Antibody Fv variants against the carrier domain of nonribosomal peptide synthetase 5

The target is the carrier domain of nonribosomal peptide synthetase 5 from Aspergillus fumigatus.
Target sequence: DLETDTQRVLAVIWADMLGRDLNQTPISPSDRFFELGGHSLLQIKVAQAISKRWNIRPLPLKQVIRHHSLQDLSLAIDELV
Starting antibody, heavy and light variable domains, each numbered sequentially: VH: QVQLVQSGAEVKKPGSSVKVSCKASGGSIIDYIISWVRQAPGQGLEWMGWIVAEFDNTNYAQKFQGRVIITADESSNTAYMELNSLKSEDTAVYYCAKISYLPSKSNPRQLGVVFDIWGQGTMVTVSS VL: DIVLTQTPLSLPVSLGDQASISCRSSQSLVNGNGNTELHWYLQKPGQSPKLLIYKVSNRYSGVPDRFSGSGSGTDFTLKISRVEAEDLGVYFCSQLSQSGPFTFGAGTKLELK

Here is the predicted structure of the unmutated complex.
Amino acid sequence: DLETDTQRVLAVIWADMLGRDLNQTPISPSDRFFELGGHSLLQIKVAQAISKRWNIRPLPLKQVIRHHSLQDLSLAIDELV
Amino acid sequence: QVQLVQSGAEVKKPGSSVKVSCKASGGSIIDYIISWVRQAPGQGLEWMGWIVAEFDNTNYAQKFQGRVIITADESSNTAYMELNSLKSEDTAVYYCAKISYLPSKSNPRQLGVVFDIWGQGTMVTVSS
Amino acid sequence: DIVLTQTPLSLPVSLGDQASISCRSSQSLVNGNGNTELHWYLQKPGQSPKLLIYKVSNRYSGVPDRFSGSGSGTDFTLKISRVEAEDLGVYFCSQLSQSGPFTFGAGTKLELK
């Protein structure tokens, strides 16, 4: 189960980029973007969505690339807000 | 309509470098991800790398790591690909192409990542 | 890297023929989300490649309905129901892997007998 509000919002962002229905195939905190079918060019879209959602500048592309699991990226987002 | 126009053909000696330009019109290069793909005579397509122009963020195919430099210049609306230490096997047509994210018709949330707009190609010949 | 193997490499046809081109990948292209980044491009003589079909079966804007794509897993097919002169050229399949680059098949040249 998702543990923080940041994780819940990030899971929605990942689901949008992956075309995933969270009600049928939920995302857990330990899931990694590439394991769920993500790839490097979708990471750019994720970074753009994170930037828009939390008003983070500059675009957090390095954080998205460095932090592969939902929970690790969530923590990185929390440190930037 | 977005268009990509490339620089003209080049003839180079082994060991030299080439820098191919790719000028955008009908849109701003800073909004694009520009990829470079080459095609040796009578051969297939080989991806070289891309740049996210806005953030100067590059990704290069392992084969070209250390030899290729991809850049973008907002003021001239142009992307560039420089290939160093040229060898005869680098003789090819070099294309720039814009990356696009296209929704699937059956599930519009699932995106396909494609090359939708291509430059006309630049022939680079490496011969002694 | 994922290797894409196209067959045939050369496909001689008469105008009006049906044509079928195969693309086989070295590993499954269906990721953990069911998404498949398998695309087809056409390069007409003297031209740059142009997008034809994306995500296995979706026709790009302006592509006639005589073109169809199908397949799953490792085996994919492009079909042309009735070949016209403007269809001649080299067809490439392509894929985008999770961590890697775009890779392309070697191409299938559709040419007149």
The structures are computed, and whether a variant binds better or worse is judged from those predicted interfaces, not measured.

1. The first variant carries Y101T in CDR-H3 of the heavy chain. In the parent, here the starting antibody, heavy Tyr101 packs on target Leu41 and Lys45 and its side chain hydrogen-bonds to the backbone of Leu41. The substitution is predicted to weaken binding greatly, so the parent stands. The model no longer places the complex with confidence, so contacts for Thr101 cannot be read. A likely reason is size: threonine keeps a hydroxyl but has no aromatic ring to cover Leu41 and Lys45.

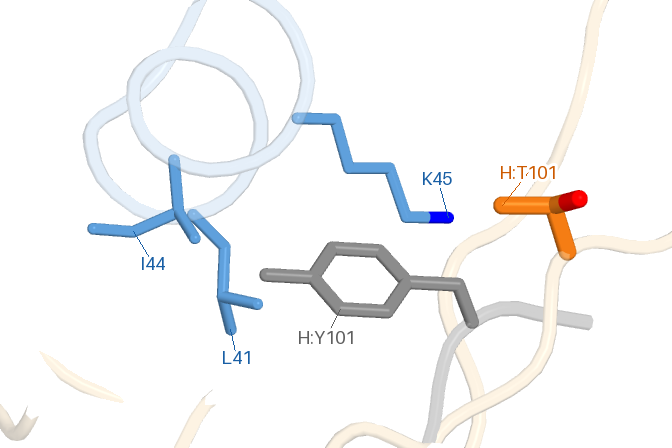
Heavy Y101T in close-up, with the old side chain in gray, the new one in orange and target residues Leu41, Ile44 and Lys45 in blue. In every panel, a dashed line is a polar contact in that particular model; the description keeps to bonds found in a majority of the models.

2. Next comes I99L, also in CDR-H3 of the heavy chain, where Ile99 packs on target Leu41. Predicted binding is about the same, and the parent is kept. Leu99 still packs on Leu41, while heavy Trp50 loses its contact with target Ile44. The two side chains are equally greasy and nearly equal in size, which probably explains why little changes.

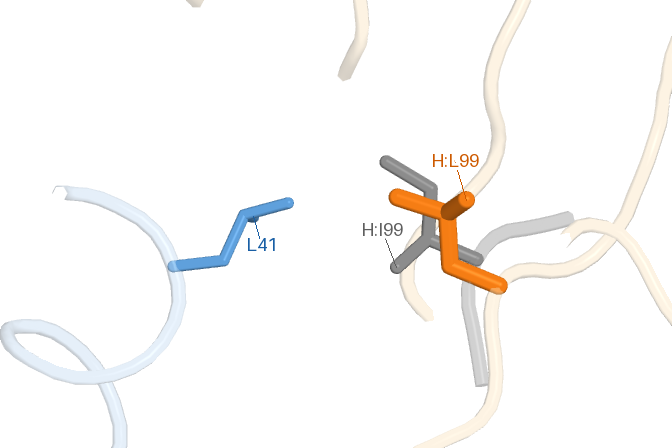
Heavy I99L in close-up, with target residue Leu41.

3. V52S changes CDR-H2 of the heavy chain, at a valine that packs on target Ile44. This variant is predicted to strengthen binding by a large margin and becomes the parent. Ser52 itself makes only slight contact with Ile44. Its neighbors do more: heavy Glu54 now hydrogen-bonds to target Gln48, and heavy Phe55 reaches Ile44 and Ala47. One inference is that the smaller side chain leaves room for Phe55 to take over the greasy contact with Ile44.

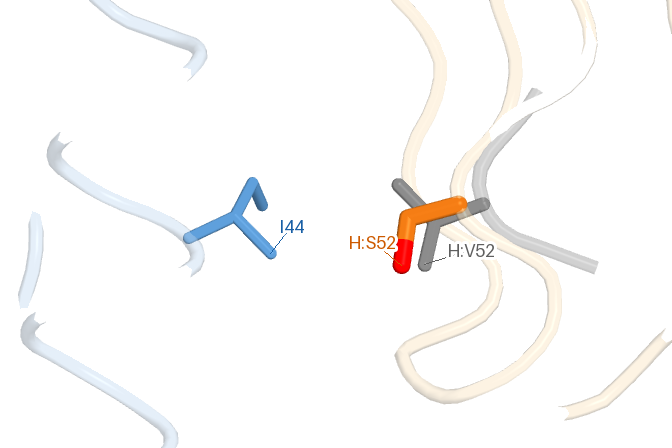
Heavy V52S in close-up, with target residue Ile44.

4. In CDR-L3 of the light chain, Q98L replaces a glutamine whose side chain hydrogen-bonds to the backbone of target Phe34. Binding is predicted to weaken greatly, and the parent is unchanged. Leu98 packs on Phe34 and Gly37, and heavy Glu54 picks up a contact with target Leu59, but the hydrogen bond is gone. More contact does not mean a better interface here; perhaps a bulky apolar side chain suits this spot poorly.

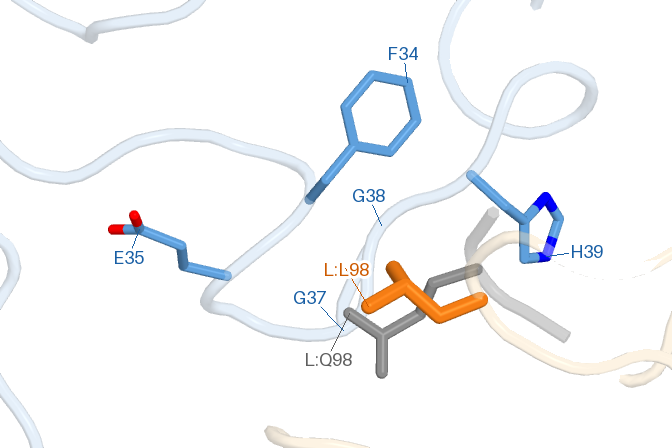
Light Q98L in close-up, with target residues Phe34, Glu35, Gly37, Gly38 and His39.

5. F55Q returns to CDR-H2 of the heavy chain. In the parent, Phe55 packs on five target residues: Ile44, Ala47, Gln48, Leu59 and Leu61. The predicted effect of the substitution is a large loss of binding, so it is not carried forward. Gln55 keeps only Leu59 and Leu61, and two hydrogen bonds disappear elsewhere, from heavy Glu54 to target Gln48 and from light Gln98 to the backbone of Phe34. The likely cause is that a polar, non-aromatic side chain is a poor replacement for phenylalanine on a largely apolar patch.

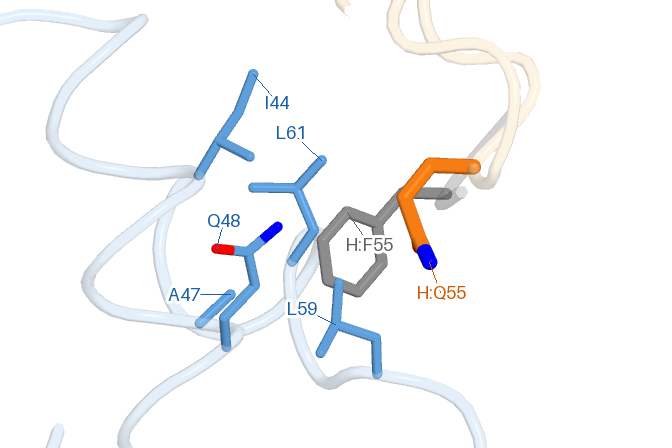
Heavy F55Q in close-up, with target residues Ile44, Ala47, Gln48, Leu59 and Leu61.

6. Q98F puts an aromatic ring at light position 98, where the parent's Gln98 hydrogen-bonds to the backbone of target Phe34. The model expects much weaker binding, and the parent remains in place. Phe98 packs on Phe34 and His39, and heavy Glu54 touches Leu59, yet the hydrogen bond is lost. As with leucine, a large apolar side chain seems out of place here, although the contacts alone do not show why the drop is so large.

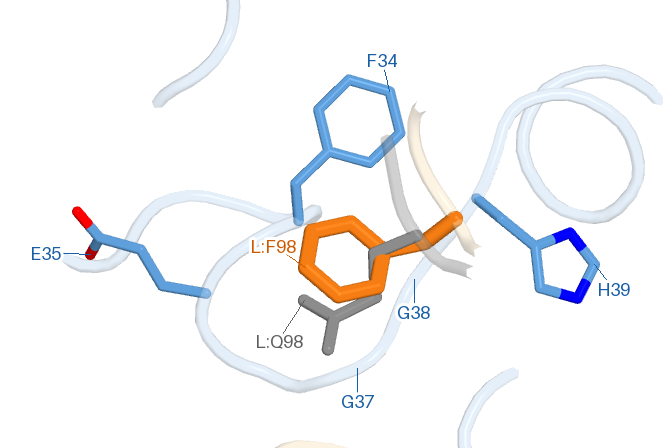
Light Q98F in close-up, with target residues Phe34, Glu35, Gly37, Gly38 and His39.

7. With R109K, one positive side chain replaces another in CDR-H3 of the heavy chain. Arg109 packs on target Gly19 and hydrogen-bonds to the backbone of target Arg20. The variant is predicted to weaken binding, and the parent is retained. Lys109 still packs on Gly19 and forms a salt bridge with target Asp16, but the bond to Arg20 is lost. Heavy Asn107 gains a hydrogen bond to the backbone of Gly19, and heavy Glu54 a contact with Leu59. With charge preserved and contacts both won and lost, the contacts do not clearly explain the result.

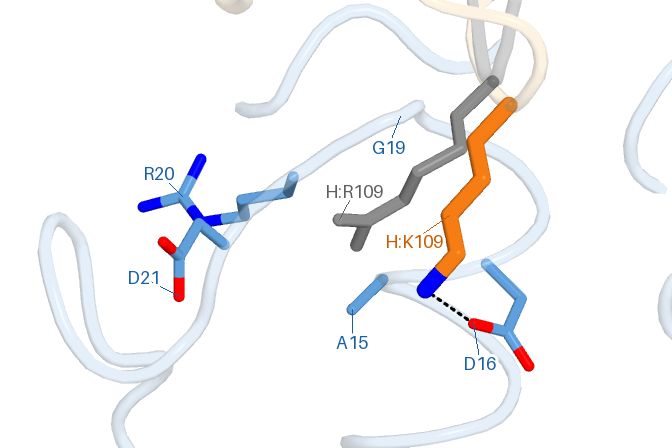
Heavy R109K in close-up, with target residues Ala15, Asp16, Gly19, Arg20 and Asp21.

8. Q98G removes the side chain at light position 98, and with it the means to hydrogen-bond to the backbone of target Phe34. Binding is predicted to stay about the same, and the parent does not change. Gly98 only grazes Gly38, His39 and Ser40, while the neighboring light Ser99 now packs on Phe34. Since losing the hydrogen bond costs little here, the trouble with leucine and phenylalanine more likely lies in their apolar bulk.

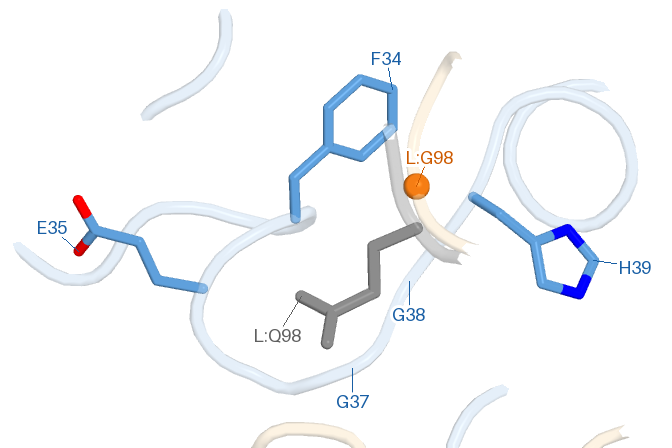
Light Q98G in close-up, with target residues Phe34, Glu35, Gly37, Gly38 and His39.

9. The G32P substitution falls in CDR-L1 of the light chain, where Gly32 makes only slight contact with target Glu35, Leu36 and Gly37. It is predicted to strengthen binding, and the variant is the new parent. Pro32 packs on Glu35 and Gly37. Light Asn33 moves its packing from target Leu18 to Gly37, and light Gln98 adds a hydrogen bond to the backbone of Gly38. Proline probably helps by offering apolar surface where glycine has no side chain.

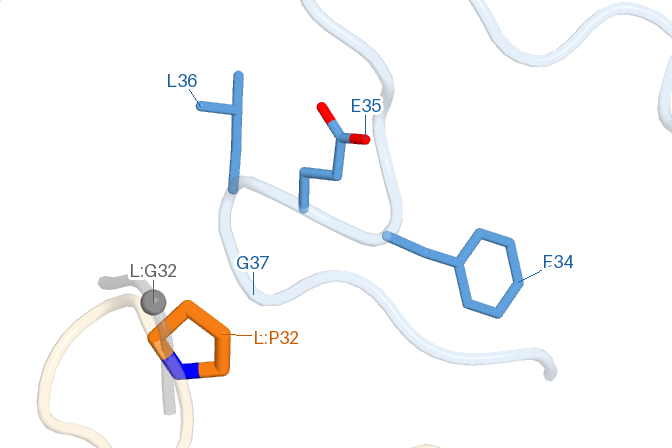
Light G32P in close-up, with target residues Phe34, Glu35, Leu36 and Gly37.

10. Heavy Asn57, in CDR-H2, packs on target Leu61, and N57L makes it apolar. The variant is predicted to weaken binding, which leaves the parent as it was. Leu57 packs on Leu61 and also on Ile44, whereas light Pro32 loses its contact with Glu35. Added greasy contact would normally be expected to help, so the contacts at this position do not account for the loss.

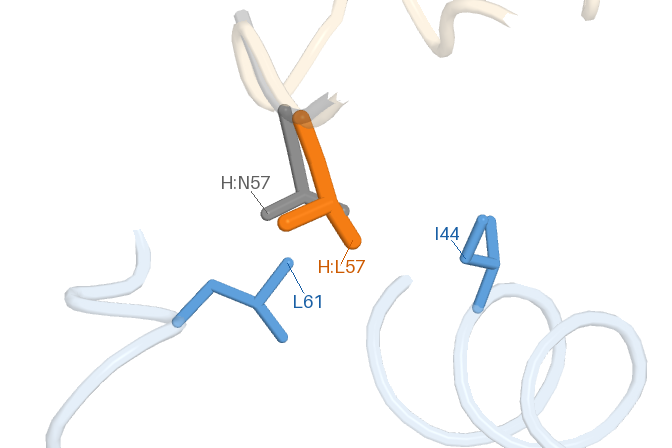
Heavy N57L in close-up, with target residues Ile44 and Leu61.

11. E37I acts on CDR-L1 of the light chain, where Glu37 hydrogen-bonds to target His39. A large drop in binding is predicted, and the parent holds. Ile37 has little contact with His39, and the one gain is heavy Glu54 packing on Leu59. Isoleucine has neither charge nor hydrogen-bonding groups in its side chain, so it cannot replace what glutamate offers the histidine; that is the probable reason.

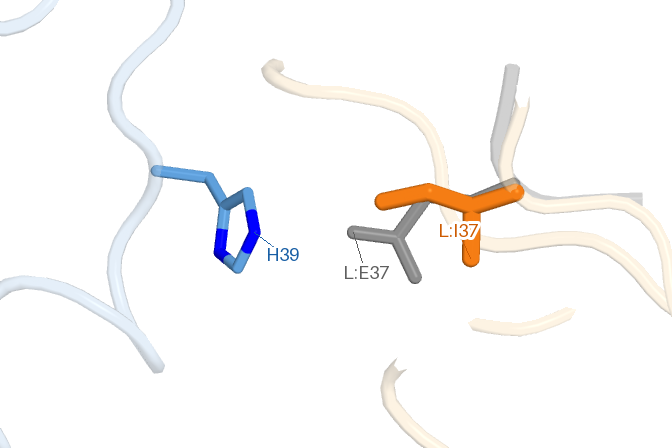
Light E37I in close-up, with target residue His39.

12. Y32L lies in CDR-H1 of the heavy chain, at a tyrosine with no steady contact to the target. Predicted binding barely moves, and the parent is kept. Leu32 has no steady contact either, which fits a position that takes little direct part in the interface.

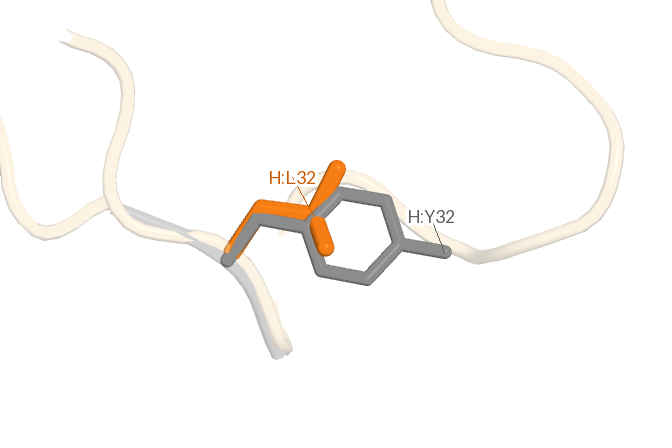
Heavy Y32L in close-up, with no target residue near enough to be drawn.

13. Y101F takes only the hydroxyl from heavy Tyr101, which in the parent hydrogen-bonds to the backbone of target Leu41 and packs on Leu41, Leu42 and Lys45. The substitution is predicted to weaken binding, so the parent carries on. Phe101 still packs on Leu41 and Lys45 but loses both Leu42 and the hydrogen bond, and heavy Val113 no longer packs on Leu41. Because the ring is preserved, the missing hydroxyl is the likeliest cause.

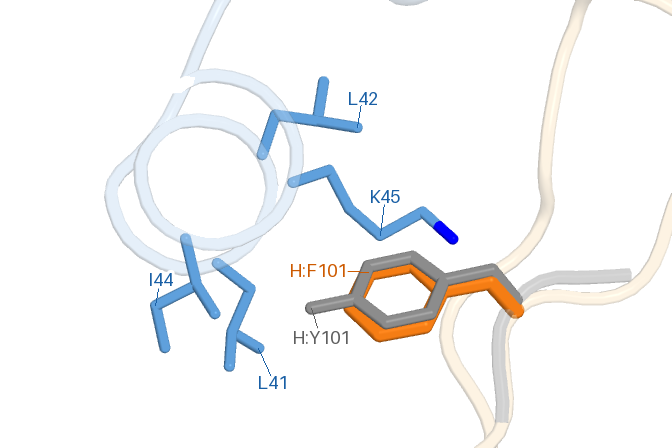
Heavy Y101F in close-up, with target residues Leu41, Leu42, Ile44 and Lys45.

14. N107L changes a CDR-H3 residue of the heavy chain whose side chain hydrogen-bonds to the backbone of target Gly19. The variant is predicted to strengthen binding and becomes the parent. Yet Leu107 has no steady target contact, and heavy Arg109 loses both its salt bridge with Asp16 and its hydrogen bond to the backbone of Arg20. The only gain is heavy Leu111 packing on Leu42. The contacts do not explain the improvement.

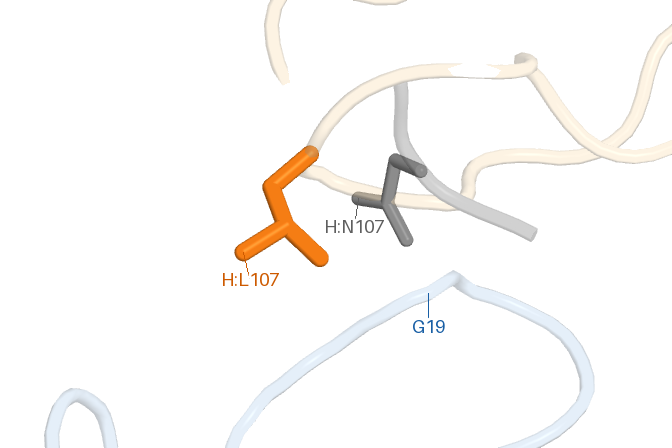
Heavy N107L in close-up, with target residue Gly19.

15. Y32L is tried on the new parent, where heavy Tyr32 still has no steady target contact. Again binding is predicted to be about the same, and the parent stays. Leu32 also lacks a steady contact, so the position looks equally tolerant in both backgrounds.

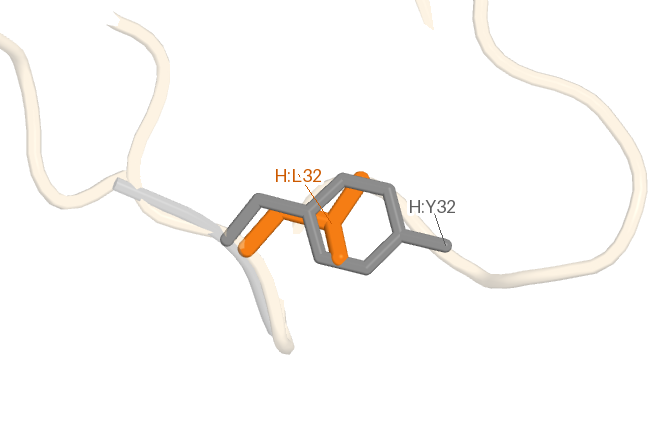
Heavy Y32L on the later parent in close-up, with no target residue near enough to be drawn.

16. P32V revisits CDR-L1 of the light chain, where Pro32 packs on target Glu35 and Gly37. No real change in binding is predicted, and proline is kept. Val32 packs on Leu36 instead. Light Asn33 gives up Gly37 for hydrogen bonds to Arg20 and the backbone of Leu36, and heavy Gln110 packs on Gly19; meanwhile heavy Leu111 loses Leu42 and light Glu37 loses its bond to His39. Both side chains are small and apolar, which may be what matters here.

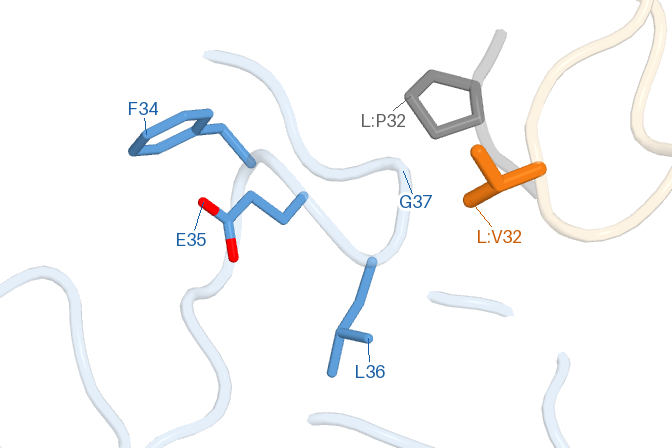
Light P32V in close-up, with target residues Phe34, Glu35, Leu36 and Gly37.

17. Q110P affects CDR-H3 of the heavy chain, where Gln110 lies against target Leu18 and Gly19 with only slight contact. Binding is predicted to weaken, and the parent is not replaced. Pro110 packs on both residues, heavy Glu54 touches Leu59, and the backbone of heavy Leu111 hydrogen-bonds to the backbone of Met17. The contacts increase, so they do not explain the loss; proline's rigidity may strain the loop.

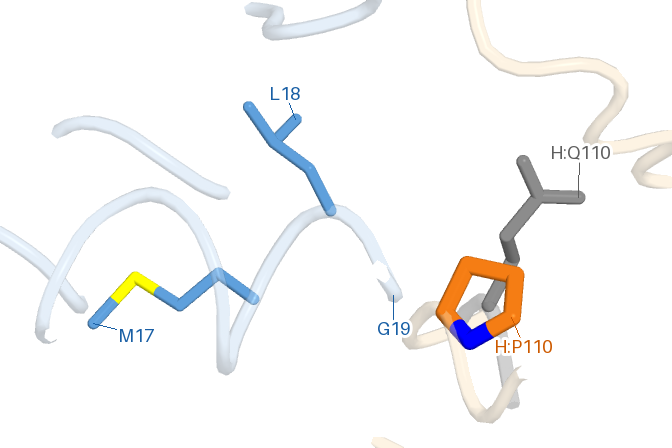
Heavy Q110P in close-up, with target residues Met17, Leu18 and Gly19.

18. Y101W enlarges the ring at heavy position 101, where Tyr101 hydrogen-bonds to the backbone of target Leu41 and packs on Leu41, Leu42 and Lys45. Much weaker binding is predicted, and the parent is unchanged. Trp101 retains Leu41 and Lys45 but loses Leu42 and the hydrogen bond, and heavy Leu111 also leaves Leu42. Tryptophan is aromatic but bulkier and lacks the hydroxyl, so both size and the lost bond may contribute.

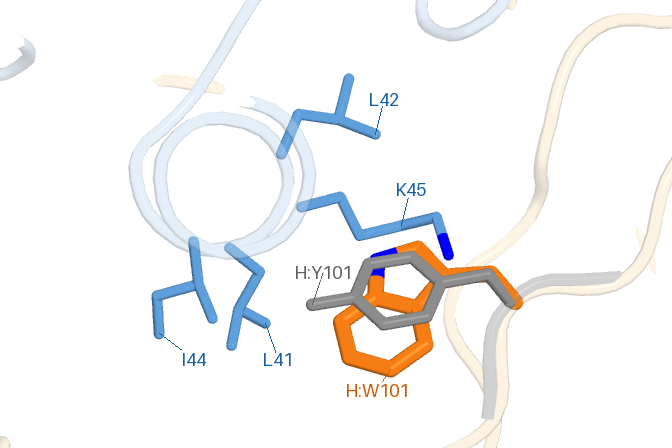
Heavy Y101W in close-up, with target residues Leu41, Leu42, Ile44 and Lys45.

The best design overall combines heavy V52S/N107L with light G32P, and is predicted to bind far more strongly than the starting antibody.
Best design, heavy and light variable domains: VH: QVQLVQSGAEVKKPGSSVKVSCKASGGSIIDYIISWVRQAPGQGLEWMGWISAEFDNTNYAQKFQGRVIITADESSNTAYMELNSLKSEDTAVYYCAKISYLPSKSLPRQLGVVFDIWGQGTMVTVSS VL: DIVLTQTPLSLPVSLGDQASISCRSSQSLVNPNGNTELHWYLQKPGQSPKLLIYKVSNRYSGVPDRFSGSGSGTDFTLKISRVEAEDLGVYFCSQLSQSGPFTFGAGTKLELK

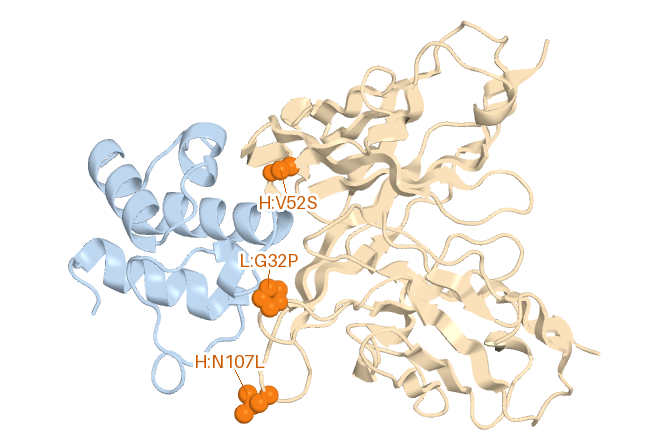
The whole complex, with the target in pale blue, the antibody in pale orange and the side chains that differ from the start as orange spheres.

What this target wants, as far as the predictions go, is an apolar surface centered on Leu41 with a few well-placed polar groups around it. Heavy Tyr101 is the clearest case: threonine, phenylalanine and tryptophan are all predicted to be worse, which favors a ring of tyrosine's size that carries a hydroxyl. Heavy Phe55 should stay large and apolar over Ile44, Ala47, Leu59 and Leu61, although only glutamine was tried against it. A small serine at heavy 52 is favored beside it. Heavy Ile99 can be leucine, and heavy Ile33, Trp50 and Val113 with light Phe102 also cover Leu41, but these four were not varied.

On the light chain, the predictions favor glutamate at 37, facing His39, over isoleucine, though the valine variant at 32 lost that hydrogen bond without a predicted cost. Position 32 accepts proline or valine, with proline predicted to be better than glycine. Position 98 accepts glutamine or glycine; leucine and phenylalanine are best avoided.

Elsewhere the advice is less certain. The predictions favor asparagine over leucine at heavy 57, glutamine over proline at heavy 110 and leucine over asparagine at heavy 107, without contacts that explain why. Arginine was favored over lysine at heavy 109 before N107L was introduced, but its polar contacts vanish in the improved variant, so their value is doubtful. Heavy 32 appears free to change. Above all, extra greasy contact is not a reliable guide: at light 98, heavy 57 and heavy 110 it came with weaker predicted binding.